Interviewer: The target is a PaaI family thioesterase from Myxococcota: MWIEDMQPKMSLFRLPYSAKLVGNPDTGVLHGGAITALLDGASGAAVFASLEEFVPIATLDLRIDYLRPAEPNRDVLARAHCYKMARNVAFTRAVAYHDDESNPIAHSVGTFMISTKTGSIK

The starting binder is a nanobody, numbered sequentially rather than by an antibody scheme: QVQLVESGGGSVQAGGSLRLSCAASGQISDFFLVGWFRQAPGKEREGVAALIPDLDKPYYADSVKGRFTVSLDNAKNTVYLQMNSLKPEDTALYYCAAVTPAEYRGVGPEDMAYWGQGTQVTVSA

Computed backbone of the complex, before any changes:
């Protein structure tokens, strides 16, 4: 997968279609885990792009609504947005789609831990 | 097969300056993150400065903010680290490192997919 676009609170990733990612070889439909990885990657990138500090992040939670299978032989795009940033936690939403965000394959909402410098106390 | 090659290391007195270069064989714009890490003797490798090429957005460790500047020259496919007001504590082996979007899961040393050989920086009191 690669970056299609980046903005300070937004990422757009592309997952190229690959036979290696197929979940059902009879239909050519991608494995749900490939869509999960795409959404998590795009969401984490949007969070890190929102930061001003060189600090680690980690996924705390990612909830995904799978709405329909990805079509065989088509790339999948994921647009993620970091819509809220607290001290130690960032919040994201993302959509996976082929060519039209209003016709999504999946939606996600995510929560990411941000390792921050809090000194020797809370 | 991406290769990263550092240059510009050397010895300087405290207060001095050095400029490190990292030349890449592949397109730097294909990376999610490209940056500089360092390892002093007996210490773990740590992040120094990095940037997101797509945004030209820099990040700095607290210990180097205001003294170091990371930058990208797309025409030369090269990332630079300008190091000013050097301190003996900056003495280390400096590495260029990068991660692609496909491999990205974090920004620490353990998360980088490609590493250069390192260039030594020595700062005497």
């Amino acid at each position: 997968m690669w970056i299609e676009d980046m903005q300070p609170k937004m990422s757009l990733f592309r997952l190229p279609y690959s036979a290696k990612l197929v979940g059902n070889p009879d239909t050519g439909v991608l494995h749900g885990g490939a869509i999960t990885a795409l959404l998590d990657g795009a969401s984490g990138a949007a969070v890190f792009a929102s930061l001003e500090e060189f600090v680690p992040i980690a996924t705390l939670d990612l909830r995904i609504d799978y709405l329909r299978p990805a079509e065989p032989n088509r790339d999948v795009l994921a647009r993620a947005h970091c819509y809220k940033m607290a001290r130690n936690v960032a919040f994201t939403r993302a959509v996976a789609y082929h060519d039209d965000e209003s016709n999504p394959i999946a939606h996600s909402v995510g929560t990411f831990m941000i390792s921050t410098k809090t000194g020797s106390i809370k | 097969q991406v290769q990263l090659v550092e240059s510009g290391g050397g010895s300087v007195q405290a207060g001095g300056s050095l400029r490190l270069s990292c030349a890449a064989s592949g397109q730097i714009s294909d990376f999610f993150l490209v940056g500089w890490f360092r390892q002093a003797p007996g210490k773990e490798r740590e992040g120094v400065a990095a940037l997101i090429p797509d945004l030209d957005k820099p990040y700095y460790a607290d210990s180097v903010k205001g003294r170091f500047t990371v930058s990208l020259d797309n025409a030369k496919n090269t990332v630079y680290l300008q190091m000013n007001s050097l301190k003996p504590e900056d003495t280390a082996l400096y590495y260029c490192a990068a991660v692609t979007p496909a491999e990205y899961r974090g920004v620490g040393p353990e998360d980088m997919a490609y590493w250069g050989q390192g260039t030594q920086v020595t700062v005497s009191a």

Where does it sit?

Designer: Every structure and outcome here is a computed view of the interface, not a measurement. The nanobody covers a largely hydrophobic target patch: strand residues including I3 and M6, a helix bearing G44, A45, F48 and A49, and the loop from L51 to P56. All three CDRs reach it.

Interviewer: Is D54A, in CDR2, neutral for binding?

Designer: Yes, it is predicted to be about neutral. Alanine keeps the contact with target M6 and adds I3, so the carboxylate seems dispensable. The starting design remains the running best.

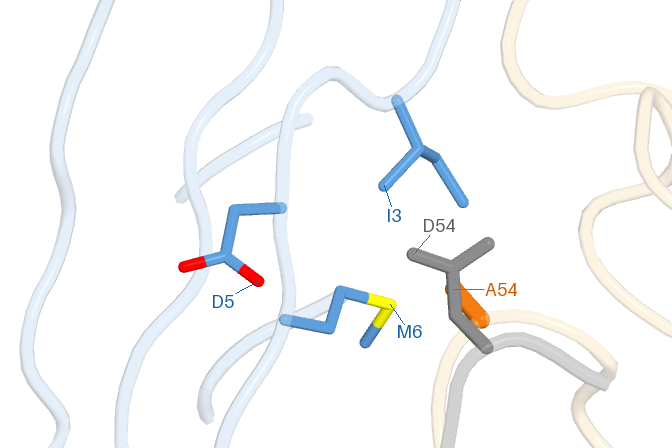
D54A is shown with the old side chain gray, the new one orange, and target I3, D5 and M6 blue. Only one of the repeated predictions is pictured each time, with dashes for its possible hydrogen bonds; the text counts only contacts that most of the models share.

Interviewer: Does the D111E candidate hold the target as well?

Designer: About as well, by prediction, and it isn't kept. Neither acid makes steady target contact from this CDR3 position.

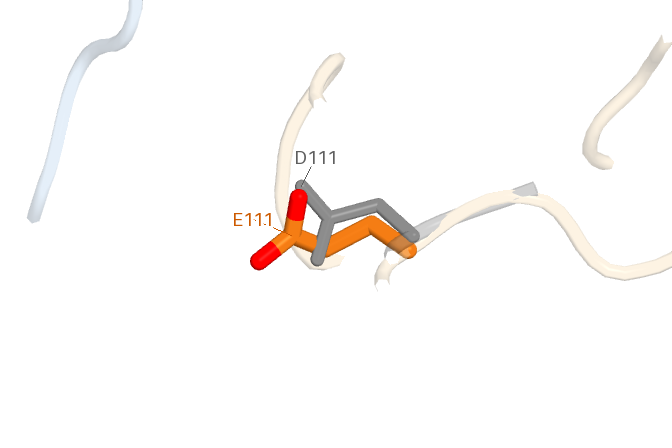
D111E is shown with no target residue close enough to draw.

Interviewer: Predict the consequence of L55V.

Designer: Probably far weaker engagement. This CDR2 leucine lies against target M6, Q7 and P8, while valine meets only M6, apparently lacking the reach.

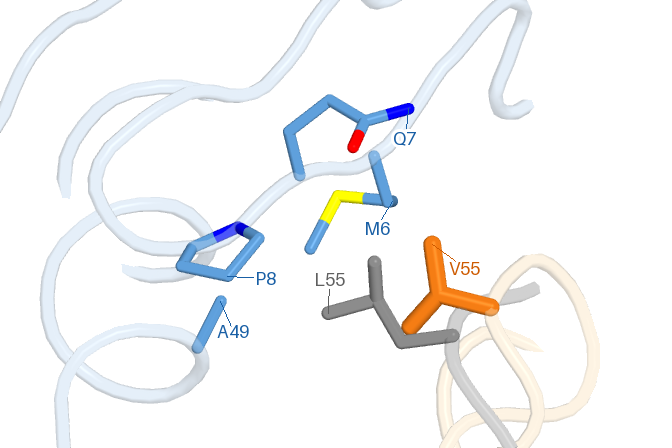
L55V is shown with target M6, Q7, P8 and A49.

Interviewer: Should I expect L55P to boost binding?

Designer: No, expect a decline. Proline only grazes target M6, and the binder's I52 and D54 lose target A49 and M6 respectively. Its compact ring may both shorten the reach and constrain the loop.

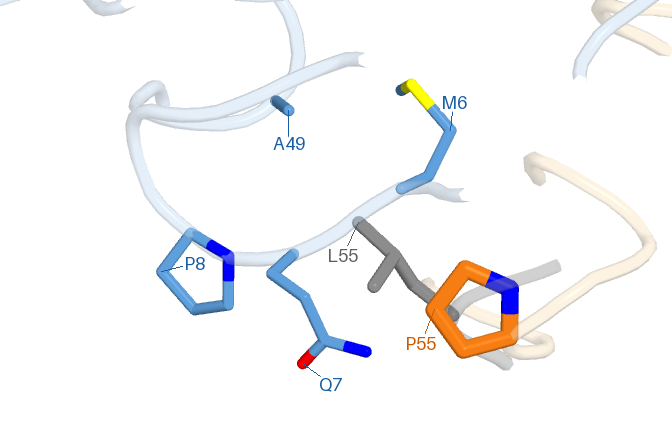
L55P is shown with target M6, Q7, P8 and A49.

Interviewer: Is K57I+V107A neutral?

Designer: No, it is predicted to be detrimental. In CDR2, K57 hydrogen-bonds to the backbone of target A49 and L51 and forms a salt bridge with E52. Isoleucine can do neither, and merely brushes target P8. In CDR3, alanine keeps target F48 but loses F54. Either edit could be responsible.

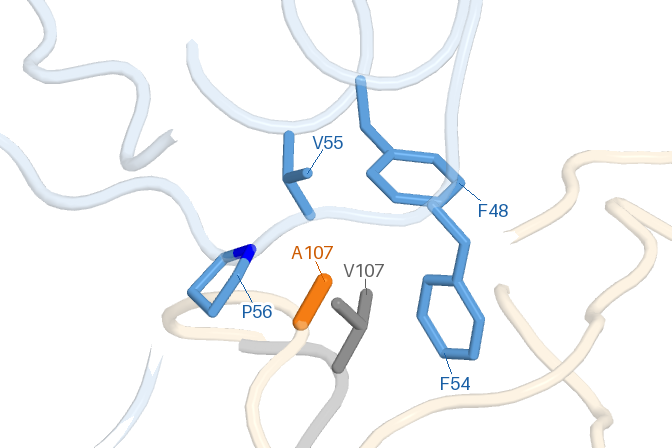
V107A is shown with target F48, F54, V55 and P56.

Interviewer: Does L33R+Y104G hold on as well as the running best?

Designer: No, its modelled hold is far poorer. L33 in CDR1 rests on target F48, and Y104 in CDR3 covers target G44 and A45. With both replaced, the binder can't be placed reliably. A charge beside a hydrophobic patch and a missing ring are both plausible causes.

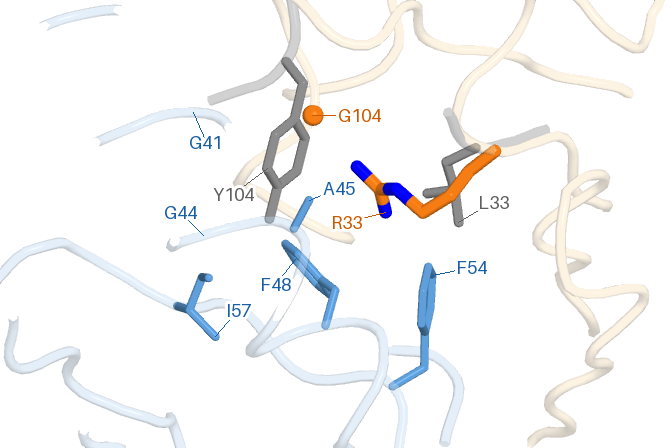
L33R+Y104G is shown with target G44, A45, F48 and F54.

Interviewer: What would Y104F+D111E do to engagement?

Designer: It is predicted to strengthen it, and becomes the running best. Phenylalanine gives up tyrosine's hydrogen bond to the target G44 backbone but covers G41, G44 and A45. The binder's V107 gains target P56 and a backbone hydrogen bond with I57. E111 still makes no steady contact and was neutral alone, so Y104F is the likely cause. Perhaps the ring settles better without its hydroxyl.

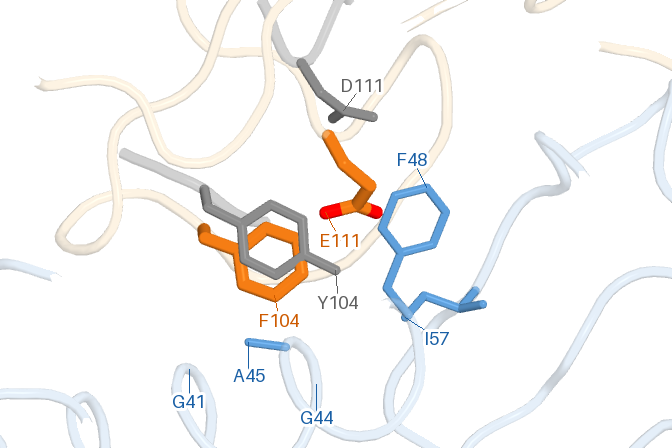
Y104F+D111E is shown with target G41, G44, A45, F48 and I57.

Interviewer: Is a boost likely from Y59I+V107I?

Designer: No, expect a steep decline. At CDR2 position 59, isoleucine touches the same target residues, F48 and L51 through F54, but loses tyrosine's hydrogen bond to the F48 backbone. I107 loses target P56. New framework contacts with target E52 and E53 don't appear to compensate, and the two edits' effects can't be separated.

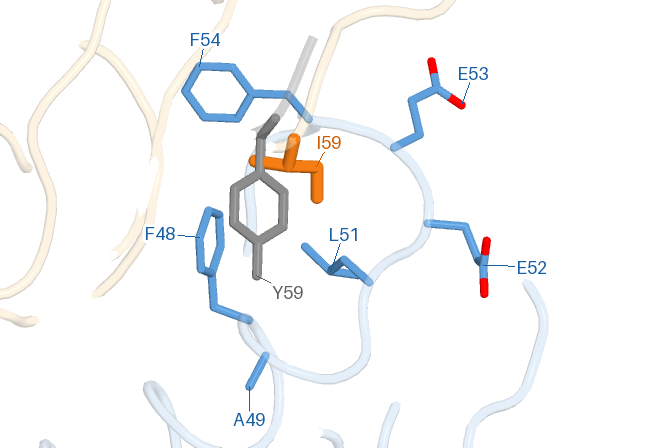
Y59I is shown with target F48, A49 and L51 through F54.

Interviewer: Does Y59R+F104V leave binding unchanged?

Designer: No, the prediction is far worse. Arginine trades the hydrogen bond to target F48 for backbone bonds to A49 and L51, while the binder's K57 loses its bond to target A49. V104 keeps target G41 but leaves G44 and A45. Competition between the basic side chains could matter, as could uncovering the helix.

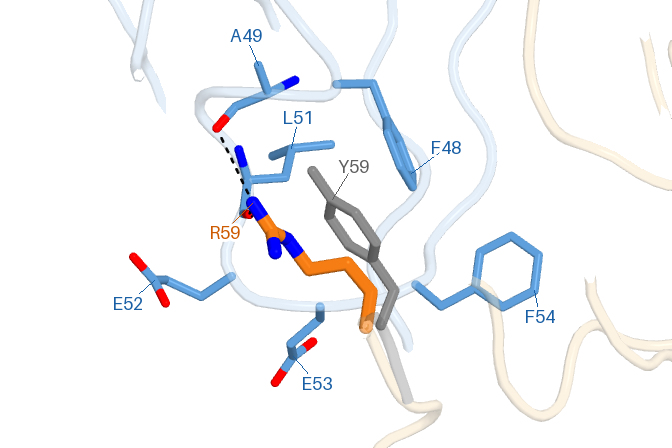
Y59R is shown with target F48, A49 and L51 through F54.

Interviewer: Does the I52V candidate still hold on as well?

Designer: Yes, and even better in the prediction, so it becomes the running best. Both side chains touch target M6 and F48 from CDR2, and the binder's L55 gains target A49. The loop may settle differently, but the contacts explain little.

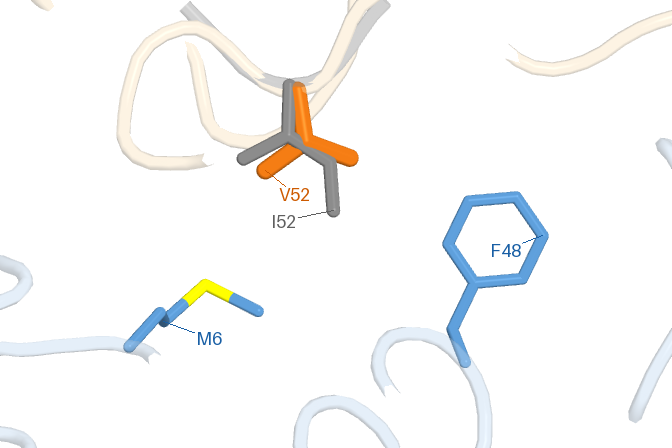
I52V is shown with target M6 and F48.

Interviewer: Predict the consequence of D54A on this background.

Designer: Probably no real change in engagement, so aspartate stays. Both residues meet target I3 and M6, again suggesting that the charge contributes little.

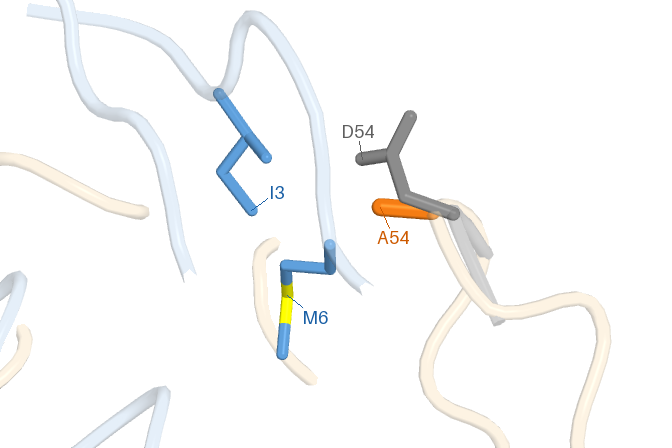
D54A is shown with target I3 and M6.

Interviewer: Should I expect F32D to boost binding?

Designer: No, expect a large decline. This CDR1 ring nestles among target I3, M6, F13, A45 and F48, bridging the strands and helix. With aspartate, no dependable arrangement emerges. Burying a charge among those nonpolar groups is presumably costly, on top of losing the ring.

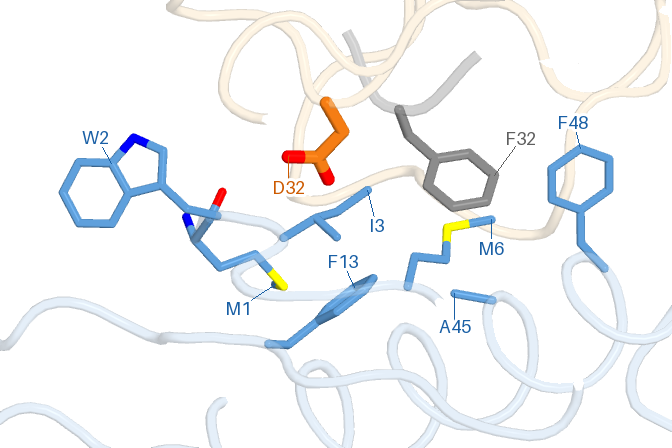
F32D is shown with target I3, M6, F13, A45 and F48.

Interviewer: Is G106W, in CDR3, a neutral edit?

Designer: No, it is predicted to be strongly detrimental. Glycine just skims target I57, whereas tryptophan reaches I57, A58 and M113. But the binder's V52, F104 and V107 lose target M6, G41 and P56 respectively. The bulk may win local contact by unseating the rest of the interface.

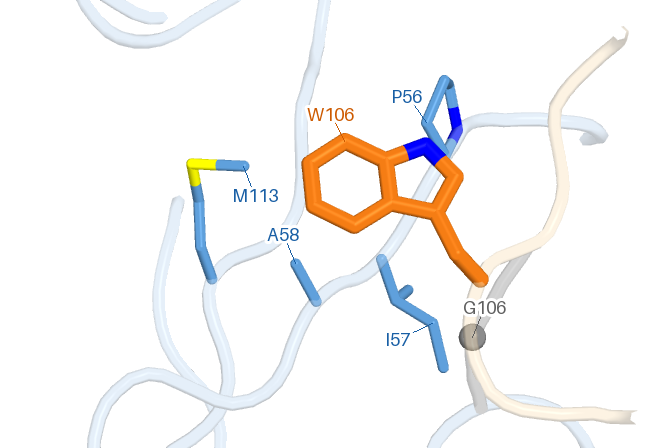
G106W is shown with target P56, I57, A58 and M113.

Interviewer: Does V52I+G108R+A113D hold the target as well?

Designer: Yes, its computed hold is better, making it the running best. The restored isoleucine keeps target F48 and swaps M6 for A49. In CDR3, arginine leans on target P56, which glycine hardly reached, while position 113 still has no steady contact. The binder's F104 gains target F48 and I57, although its F37 and Y60 let go of target F54. No single edit can take the credit, and valine was earlier preferred at 52.

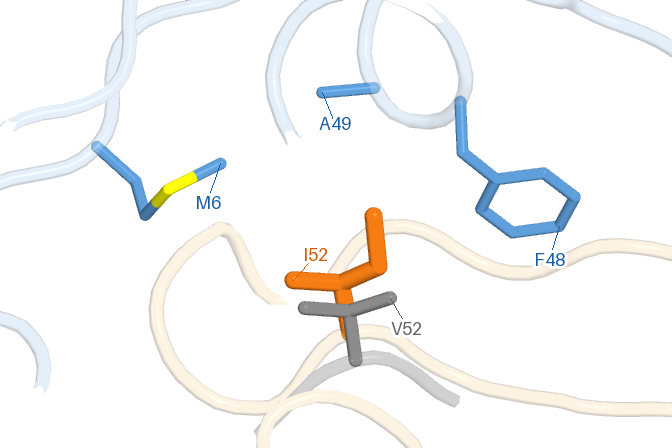
V52I is shown with target M6, F48 and A49.

Interviewer: What do you predict for F104Q+V107P?

Designer: Probably much weaker engagement. Glutamine only brushes the target helix that phenylalanine covered. Proline keeps target F54 but exchanges F48 for V55 and P56, and the binder's K57 loses its salt bridge. Both edits withdraw from target F48, which may explain the drop.

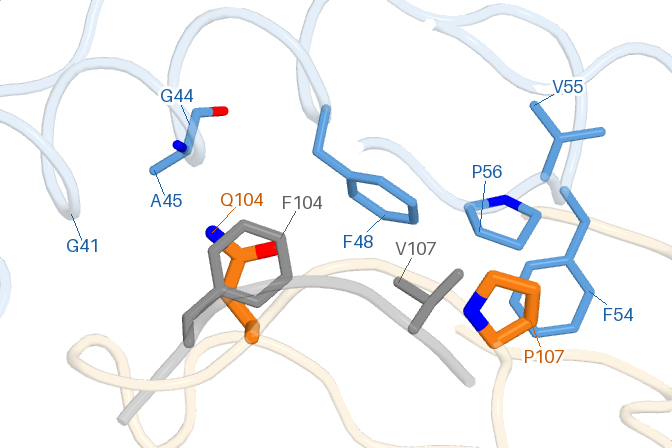
F104Q+V107P is shown with target G44, A45, F48, F54, V55 and P56.

Interviewer: Would I52W boost binding?

Designer: No, expect a sharp fall. Tryptophan keeps target F48 and A49 and adds M6, but the binder's F32 loses both target M6 and F48. The large ring seems to crowd out its neighbour.

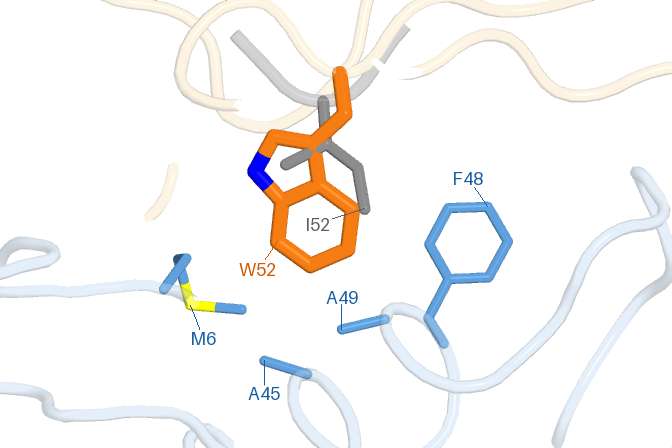
I52W is shown with target M6, A45, F48 and A49.

Interviewer: Is I52V+F104Y neutral for binding?

Designer: No, it is predicted to be far worse. Valine loses target A49. Tyrosine regains the hydrogen bond to target G44 and touches F13 and G41, but leaves F48 and I57. Earlier candidates make the hydroxyl the likelier cause, though this pair doesn't isolate it.

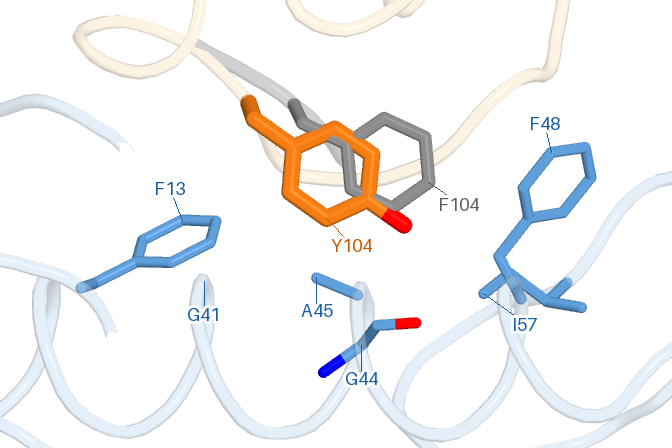
F104Y is shown with target F13, G41, G44, A45, F48 and I57.

Interviewer: Which candidate is best overall?

Designer: The one carrying Y104F+G108R+D111E+A113D, with position 52 back at isoleucine. It is predicted to bind far better than the start, with a confidently modelled interface: QVQLVESGGGSVQAGGSLRLSCAASGQISDFFLVGWFRQAPGKEREGVAALIPDLDKPYYADSVKGRFTVSLDNAKNTVYLQMNSLKPEDTALYYCAAVTPAEFRGVRPEEMDYWGQGTQVTVSA

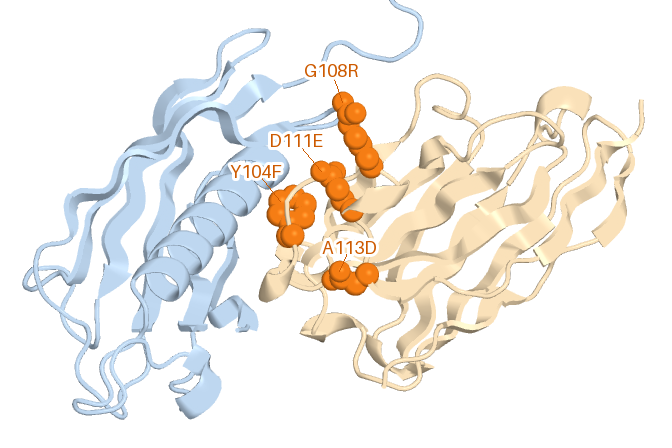
The final complex is shown with the target pale blue, the binder pale orange, and side chains that differ from the start as orange spheres.

Interviewer: So what does this target want from a binder?

Designer: The predictions favor a closely fitted hydrophobic cluster around target F48. The binder supplies phenylalanines at 32 and 104, a modest aliphatic side chain at 52, and leucine's reach at 55. L33 and V107 complete the cluster, while K57 and Y59 hydrogen-bond to target backbone at its rim, though those four were changed only alongside other edits. R108 and D113 are likewise supported only as part of a group. Position 54 accepts aspartate or alanine, and 111 either acid.

The predictions argue against aspartate at 32, valine or proline at 55, and tryptophan at 52 or 106, and less directly against small or polar side chains at 104. They favor preserving the cluster's fit over adding contacts that disturb it.